A phenylalanine on a helix of the target lay at the heart of this site, with other nonpolar side chains beside it and charged loops at the edges. The target was an HPr domain-containing protein from Aeribacillus, and the binder was a nanobody. All structures and binding outcomes described here were computed predictions, not measurements.

Target sequence: MKKHEISVYLTKEMEPEYVISLVHEAIKFNSYILFQTKKLQLNAKSVLSMLGFSAFLEGHVVISAEGEDSLEAVKNLQDFLSPKCSKATSLA

Starting nanobody, numbered sequentially along the chain: QVQLVETGGGLVQAGGSLRLSCVASGGTIRLNAVGWFRQAPGKERDFVAGISITFGTIYYQDSVKGRFTISRDNAKNTVYLQMNSLKPEDTAVYYCKAVFTDYSAGGKRYRVWGRGTLVTVSS

The two are predicted to dock like this:
Amino acid sequence: MKKHEISVYLTKEMEPEYVISLVHEAIKFNSYILFQTKKLQLNAKSVLSMLGFSAFLEGHVVISAEGEDSLEAVKNLQDFLSPKCSKATSLA
Amino acid sequence: QVQLVETGGGLVQAGGSLRLSCVASGGTIRLNAVGWFRQAPGKERDFVAGISITFGTIYYQDSVKGRFTISRDNAKNTVYLQMNSLKPEDTAVYYCKAVFTDYSAGGKRYRVWGRGTLVTVSS
């Protein structure tokens, strides 16, 4: 199964409506998608997890996707998140 | 204007317990979520545990599961972190971060950090 990761640097807060839209973007892909810091991992497709705890994602966040569309998934979500990020992207 | 204050830090021997409090005050507010973070000397601030008050769910990082318990007091806008079986590696300044709704600000959601409370665990 294909796996891709991309790092972003979150600097801005996400309002509930934005978080809901982010979940809807993630659901478009078949891949299993996580937003991760070292100590917090959230299923990007879970409204409960994302609305509950995404406010505690900050700084370096890894978007990971595992599945056939994993590259498309991480690129799309990185683009979606770009208004909330600084330019701290790195290729893994 | 909303302020967060952490209390309950101190010096304790390994194996001991401490209870931290995160108290939100100011304005007409409702806490939506509270996260506990910690920062050891020379290290980045790390997430420890969080509670979504809105959804009634709790998240613990792996190294504190079974040792730390997060809870809240609805009547007092207070969230607690009960820390049991403390280890020297738990030594850090502990901060709370709150997400709250300020009804005097049109119901907008805000985030604020507390000032921190030091926890020292001696071996």
């Amino acid at each position: 199964m294909k796996k891709h990761e991309i790092s972003v640097y979150l600097t801005k807060e996400m309002e509930p409506e934005y978080v809901i839209s982010l979940v809807h973007e993630a659901i478009k892909f078949n891949s299993y998608i996580l937003f991760q810091t070292k100590k917090l991992q959230l299923n990007a497709k879970s409204v409960l997890s994302m609305l509950g705890f995404s406010a505690f994602l900050e700084g370096h966040v890894v978007i990971s996707a595992e599945g056939e569309d994993s590259l498309e998934a991480v690129k799309n979500l990185q683009d979606f998140l770009s208004p909330k990020c600084s330019k701290a992207t790195s290729l893994a | 204007q909303v302020q967060l204050v952490e209390t309950g830090g101190g010096l304790v021997q390994a194996g001991g317990s401490l209870r931290l409090s995160c108290v939100a005050s100011g304005g007409t507010i409702r806490l939506n979520a509270v996260g506990w973070f910690r920062q050891a000397p020379g290290k980045e601030r790390d997430f420890v545990a969080g509670i979504s008050i809105t959804f009634g769910t709790i998240y613990y990082q792996d190294s504190v599961k079974g040792r730390f318990t997060i809870s809240r007091d609805n009547a007092k806008n207070t969230v607690y972190l009960q820390m049991n079986s403390l280890k020297p590696e738990d030594t850090a300044v502990y901060y709370c971060k709150a997400v709250f709704t300020d009804y005097s600000a049109g119901g907008k959601r805000y985030r604020v950090w507390g000032r921190g409370t030091l926890v020292t665990v001696s071996s």

That phenylalanine, target Phe56, initially met binder Ala33, Phe37 and Phe47. The binder's CDR2 loop covered target Leu48, Gly52 and Phe53, while CDR3 reached target Glu13 and Glu58. Each variant carried substitutions in the binder and was compared with the parent sequence, the best design up to that point.

With serine in place of Ile51 and leucine in place of Tyr59, the predicted verdict for binding was severe impairment. Tyr59 had rested against target Leu40 and Phe53 and hydrogen-bonded to the backbone of Gln41, whereas Ile51 only grazed Phe53. No reliable pose emerged, perhaps partly because leucine offered neither the ring nor the hydroxyl.

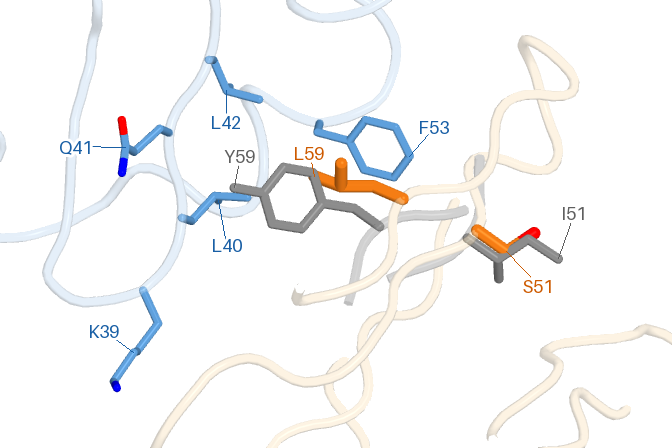
Leucine in place of Tyr59 and serine in place of Ile51 near target Leu40, Gln41 and Phe53, with old side chains gray, new ones orange and target residues blue. The close-ups each come from a single predicted structure, whose polar contacts are dashed; some don't hold up in repeat predictions, and the text doesn't count them.

The complex bearing isoleucine in place of Gly35 and arginine in place of Ser52 was predicted to be far looser than the parent's. Gly35 had lain just within reach of target Phe56, and Ser52 against target Gly52 and Phe53. The variant could not be placed with confidence, suggesting little room for bulk against this helix.

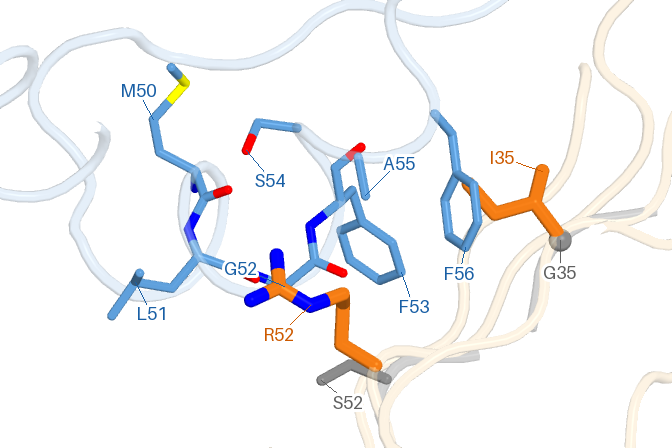
Arginine in place of Ser52 and isoleucine in place of Gly35, overlaid on the parent pose beside target Gly52, Phe53 and Phe56.

Swapping in isoleucine in place of Thr57 and glutamate in place of Tyr110 gave a stronger predicted binder. Ile57 kept threonine's contacts with target Leu48 and Phe53, and a wholly nonpolar side chain plausibly suited them better. Position 110 made no lasting contact, although neighbouring Arg111 gained a salt bridge to target Glu15. Either substitution could have helped, and both entered the parent sequence.

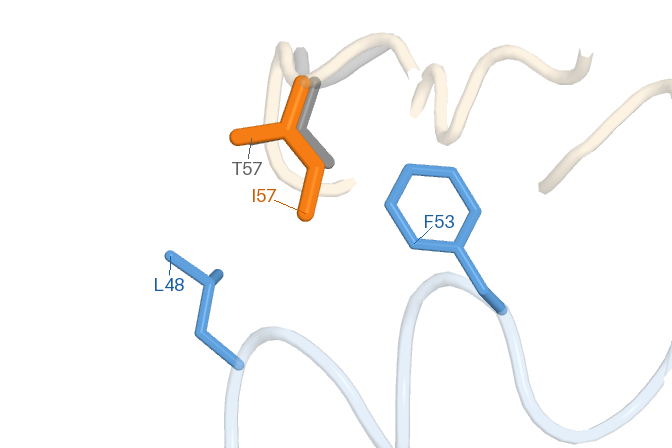
Isoleucine in place of Thr57 beside target Leu48 and Phe53.

When valine was introduced in place of Ile51 and glutamate in place of Tyr59, the computed verdict was a large loss. Ile51 had only brushed the target, but Tyr59 had covered its Leu40, Leu42 and Phe53. Burying a carboxylate there would probably be costly, and no convincing pose emerged.

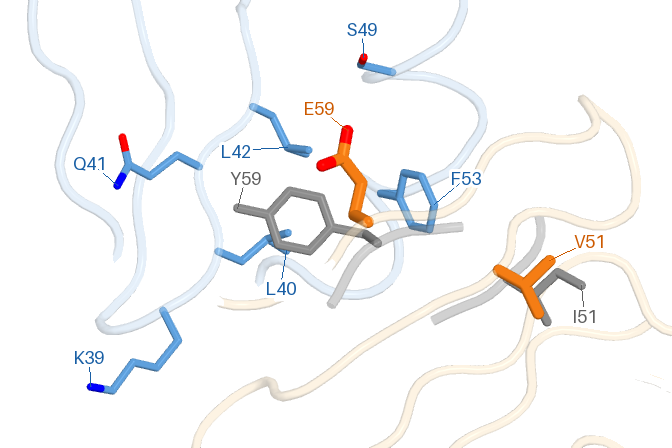
Glutamate in place of Tyr59 and valine in place of Ile51 near target Leu40, Leu42 and Phe53.

With isoleucine in place of Ser52 and alanine in place of Phe55, the complex was expected to be much looser. Binder Phe55 had spread across target Leu48, Leu51 and Gly52, a surface probably too broad for alanine, while isoleucine may have crowded Gly52. The variant found no dependable pose.

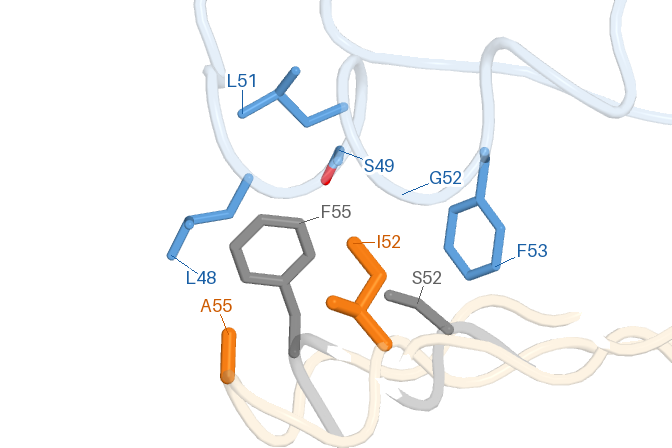
Isoleucine in place of Ser52 and alanine in place of Phe55 near target Leu48, Leu51 and Gly52.

Putting valine in place of Ile57, phenylalanine in place of Ile58 and tyrosine in place of Lys97 left a far weaker predicted binder, with no trustworthy placement. Lys97 had paired with target Glu13, hydrogen-bonded to the backbone of Ala55 and leaned on Phe56. Losing its charge was one possible cause, alongside a shorter side chain against target Leu48 and extra bulk near Phe53.

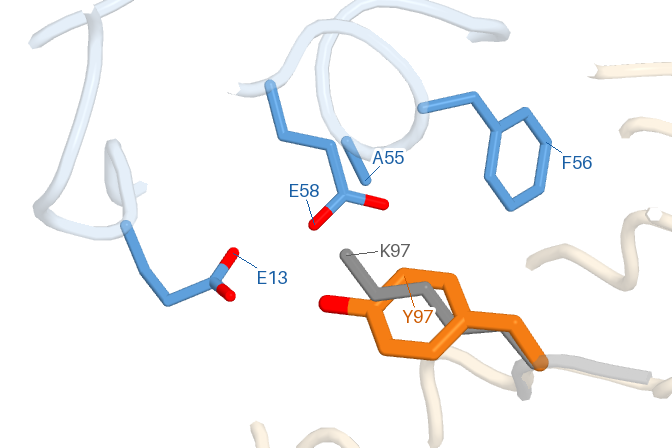
Tyrosine in place of Lys97, overlaid on the parent pose beside target Glu13, Ala55, Phe56 and Glu58.

For leucine in place of Gly50 and tyrosine in place of Ser52, the modelled verdict was severe impairment. Gly50 had skimmed target Phe53 and Phe56, and Ser52 had touched target Gly52. Larger side chains probably obstructed this close approach, and the binder's position became uncertain.

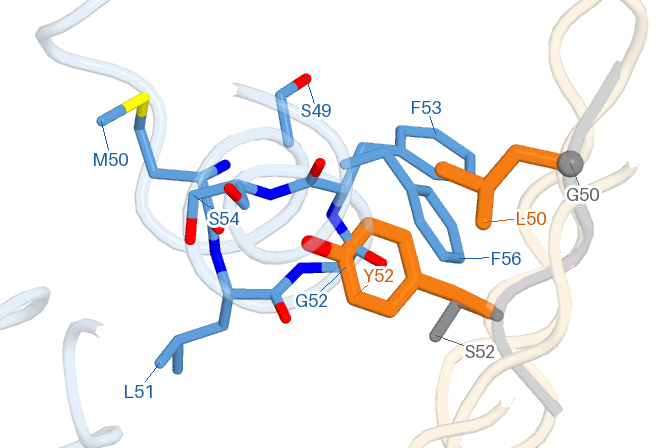
Tyrosine in place of Ser52 and leucine in place of Gly50, overlaid on the parent pose beside target Gly52, Phe53 and Phe56.

The complex with threonine in place of Ser52 and leucine in place of Phe55 was predicted to be much looser. Thr52 touched target Gly52 and Phe53, but Leu55 scarcely reached target Leu48 and lost the ring's other contacts. Binder Lys97 and Arg111 also lost salt bridges to target Glu13 and Glu15, respectively. Leucine apparently preserved the nonpolar character without the necessary reach, though threonine may have shared the blame.

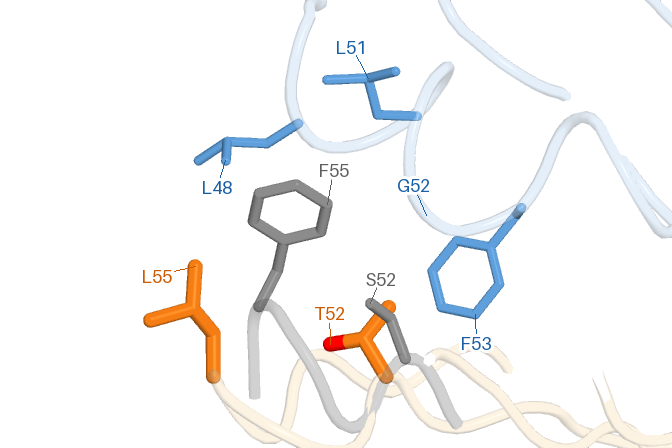
Threonine in place of Ser52 and leucine in place of Phe55 beside target Leu48, Leu51, Gly52 and Phe53.

Introducing glutamine in place of Ile51 and valine in place of Ile58 left predicted binding about as good as before. Both positions only grazed target Phe53, before and after, which may explain why this pair was tolerated. Gains and losses elsewhere seemed to balance, and the parent sequence was retained.

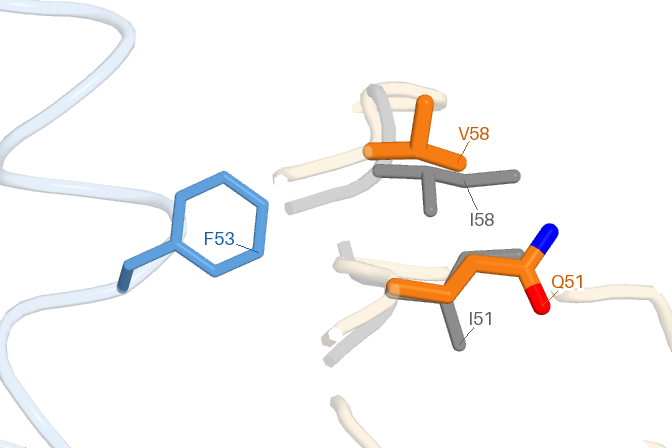
Glutamine in place of Ile51 and valine in place of Ile58 near target Phe53.

With isoleucine in place of Thr28 and histidine in place of Asn32, the predicted verdict was improvement. Neither CDR1 position consistently touched the target in either form. Binder Trp113 regained contact with target Glu58, but the contacts offered no direct explanation. Both substitutions were carried forward.

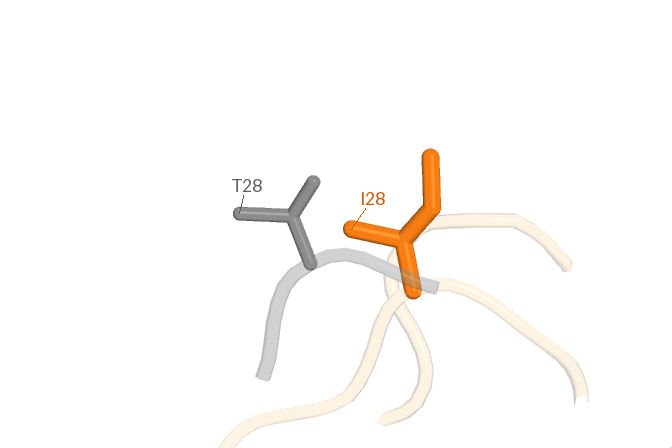
Isoleucine in place of Thr28, with no target residue near enough to draw.

The complex bearing tyrosine in place of Ser52 and phenylalanine in place of Tyr59 was computed to be far looser, with no reliable pose. Phenylalanine kept the ring that had covered target Leu40, Leu42 and Phe53, but lacked a hydroxyl for the backbone of Gln41. Tyrosine at position 52 probably crowded target Gly52, so either substitution could have been responsible.

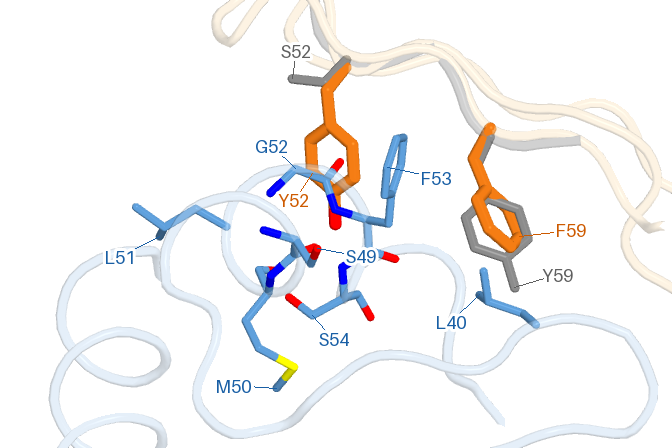
Phenylalanine in place of Tyr59 and tyrosine in place of Ser52, overlaid on the parent pose beside target Leu40, Gly52 and Phe53.

Putting aspartate in place of Lys97 and tyrosine in place of Arg111 left a much weaker predicted binder. Lys97 had formed a salt bridge with target Glu58, and Arg111 had lain against target Glu13. The binder adopted a different pose, with Asp97 on target Leu48 and Tyr111 near target Ser49. Removing two positive charges and adding a negative one probably spoiled the match to the acidic edge.

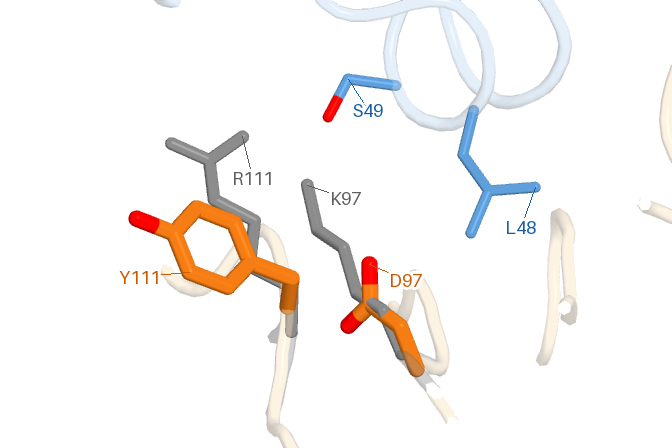
Aspartate in place of Lys97 and tyrosine in place of Arg111 near target Leu48 and Ser49, with the parent overlaid on the new pose.

For valine in place of Ala33 and threonine in place of Ile57, the modelled verdict was a large loss. Val33 reached target Phe53 as well as Phe56, and Thr57 still met target Leu48 and Phe53. Elsewhere, however, binder Phe55 left target Gly52, and Lys97 lost its hydrogen bond to target Ala55. Valine may have wedged the surfaces apart, while threonine returned a hydroxyl to a nonpolar patch.

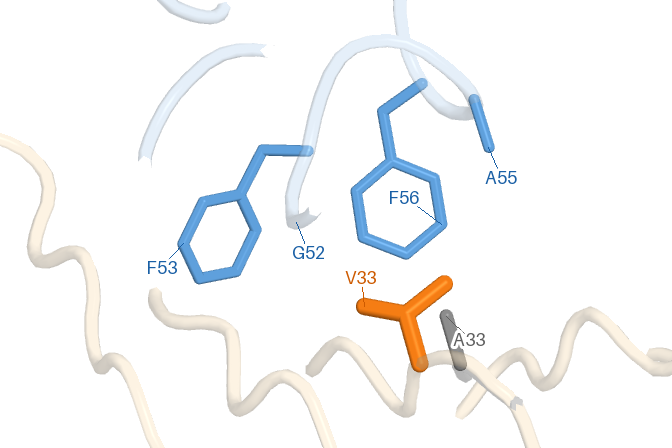
Valine in place of Ala33 beside target Phe53 and Phe56.

With tryptophan in place of Gly35 and leucine in place of Gly50, the complex was expected to be far looser. Both glycines had lain close to target Phe56, and their lack of side chains probably left space for its ring. The variant had no credible placement.

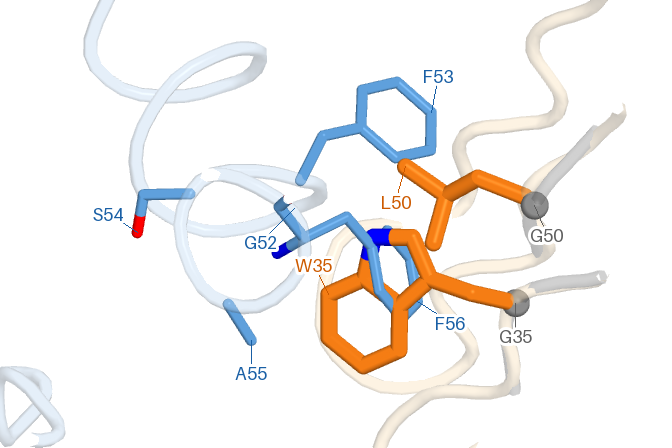
Tryptophan in place of Gly35 and leucine in place of Gly50, overlaid on the parent pose beside target Phe53 and Phe56.

Introducing isoleucine in place of Gly50 and glycine in place of Ser52 gave a far weaker predicted binder, whose pose was uncertain. Isoleucine added bulk beside target Phe53 and Phe56, while glycine removed the side chain that had met target Gly52. Shrinking one position apparently did not compensate for enlarging the other.

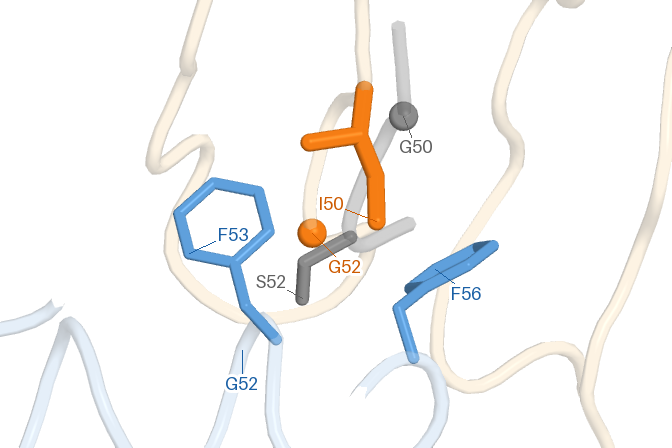
Isoleucine in place of Gly50 and glycine in place of Ser52 near target Gly52, Phe53 and Phe56.

With methionine in place of Ile57 and tryptophan in place of Tyr59, the computed verdict was impairment. Trp59 covered more of the target, but hydrogen-bonded to the backbone of its Gly52 instead of Gln41. Met57 kept target Leu48 and lost Phe53, and binder Asp46 and Phe47 no longer rested against target Lys39. The larger ring may have won its contacts at its neighbours' expense.

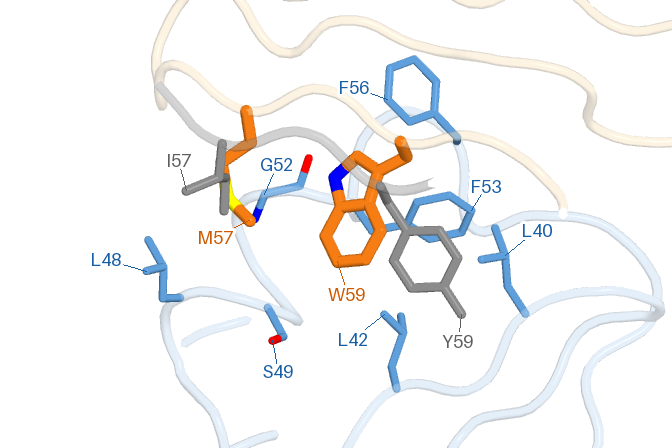
Tryptophan in place of Tyr59 and methionine in place of Ile57 beside target Leu40, Leu42, Leu48, Gly52 and Phe53.

The complex bearing phenylalanine in place of Ile51, leucine in place of Arg109 and lysine in place of Arg111 was predicted to be much looser. Leu109 only skimmed target Pro16, where arginine had rested, although Lys111 made a salt bridge with target Glu13. Position 51 remained marginal to the interface. These modest changes did not explain so large a loss.

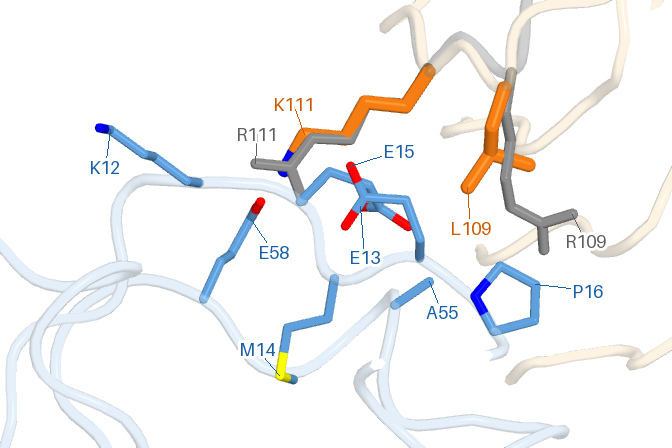
Lysine in place of Arg111 and leucine in place of Arg109 beside target Glu13, Glu15 and Pro16.

Putting serine in place of Arg30 and tryptophan in place of Ile53 left a far weaker predicted binder. Neither position made lasting contact with the target, before or after. Binder Trp113 parted from target Glu58 while other contacts appeared, so the interface offered no clear cause.

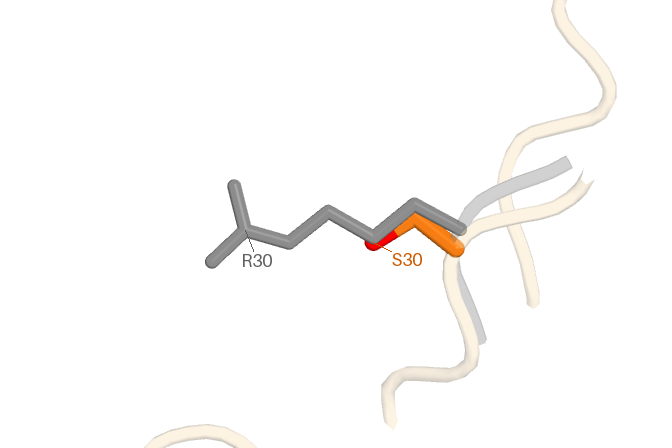
Serine in place of Arg30, with no target residue near enough to draw.

For serine in place of Ala33, leucine in place of Ile57 and tyrosine in place of Glu110, the predicted verdict was improvement. Ser33 stayed against target Phe56, Leu57 kept target Leu48 and Phe53, and the restored Tyr110 made no lasting contact. Binder Ser52 and Lys97 gained contacts with target Phe53 and Phe56, respectively, suggesting a closer seat on the helix. No single substitution could be credited, and all three were kept.

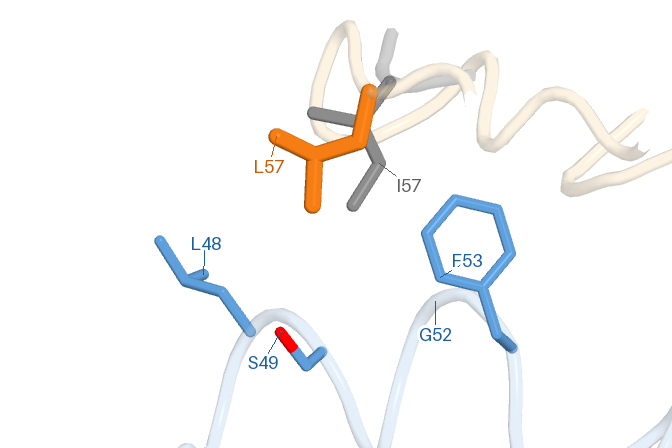
Leucine in place of Ile57 beside target Leu48 and Phe53.

That variant was the best overall, with a confidently modelled interface and far better predicted binding than the starting nanobody. It carried isoleucine in place of Thr28, histidine in place of Asn32, serine in place of Ala33 and leucine in place of Thr57.

Final nanobody: QVQLVETGGGLVQAGGSLRLSCVASGGIIRLHSVGWFRQAPGKERDFVAGISITFGLIYYQDSVKGRFTISRDNAKNTVYLQMNSLKPEDTAVYYCKAVFTDYSAGGKRYRVWGRGTLVTVSS

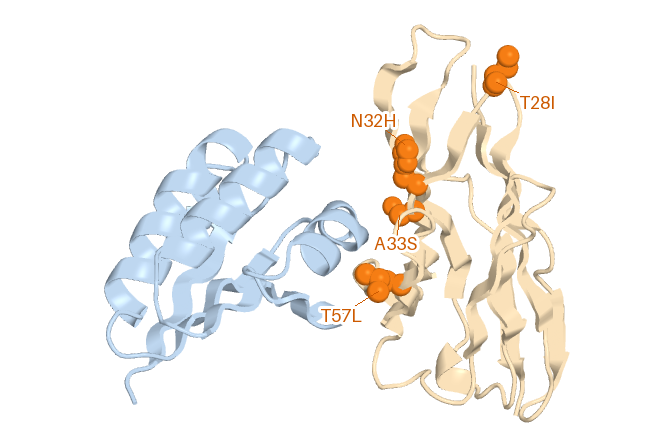
The whole final complex, with the target pale blue, the binder pale orange and side chains that differ from the start as orange spheres.

Taken together, the predictions favored a binder that left room for the target's helix and surrounded it with nonpolar side chains. Against target Gly52, Phe53 and Phe56, they favored small binder residues: serine or alanine at 33, glycine at 35 and 50, and serine at 52. Around these, binder Phe37 and Phe47 met target Phe56, binder Phe55 covered target Leu48 and Leu51, and leucine or isoleucine at 57 suited target Leu48 and Phe53. Binder Tyr59 supplied both a ring for target Leu40 and Phe53 and a hydrogen bond to the backbone of Gln41.

At the edges, the predictions favored complementary charges, with binder Lys97 and Arg111 facing target Glu13, Glu15 and Glu58, and binder Asp46 paired with target Lys39. They disfavored variants that enlarged the small positions, shrank Phe55, replaced Tyr59 or removed positive charge from CDR3. Because substitutions always came in groups, each preference for a single position remained an inference.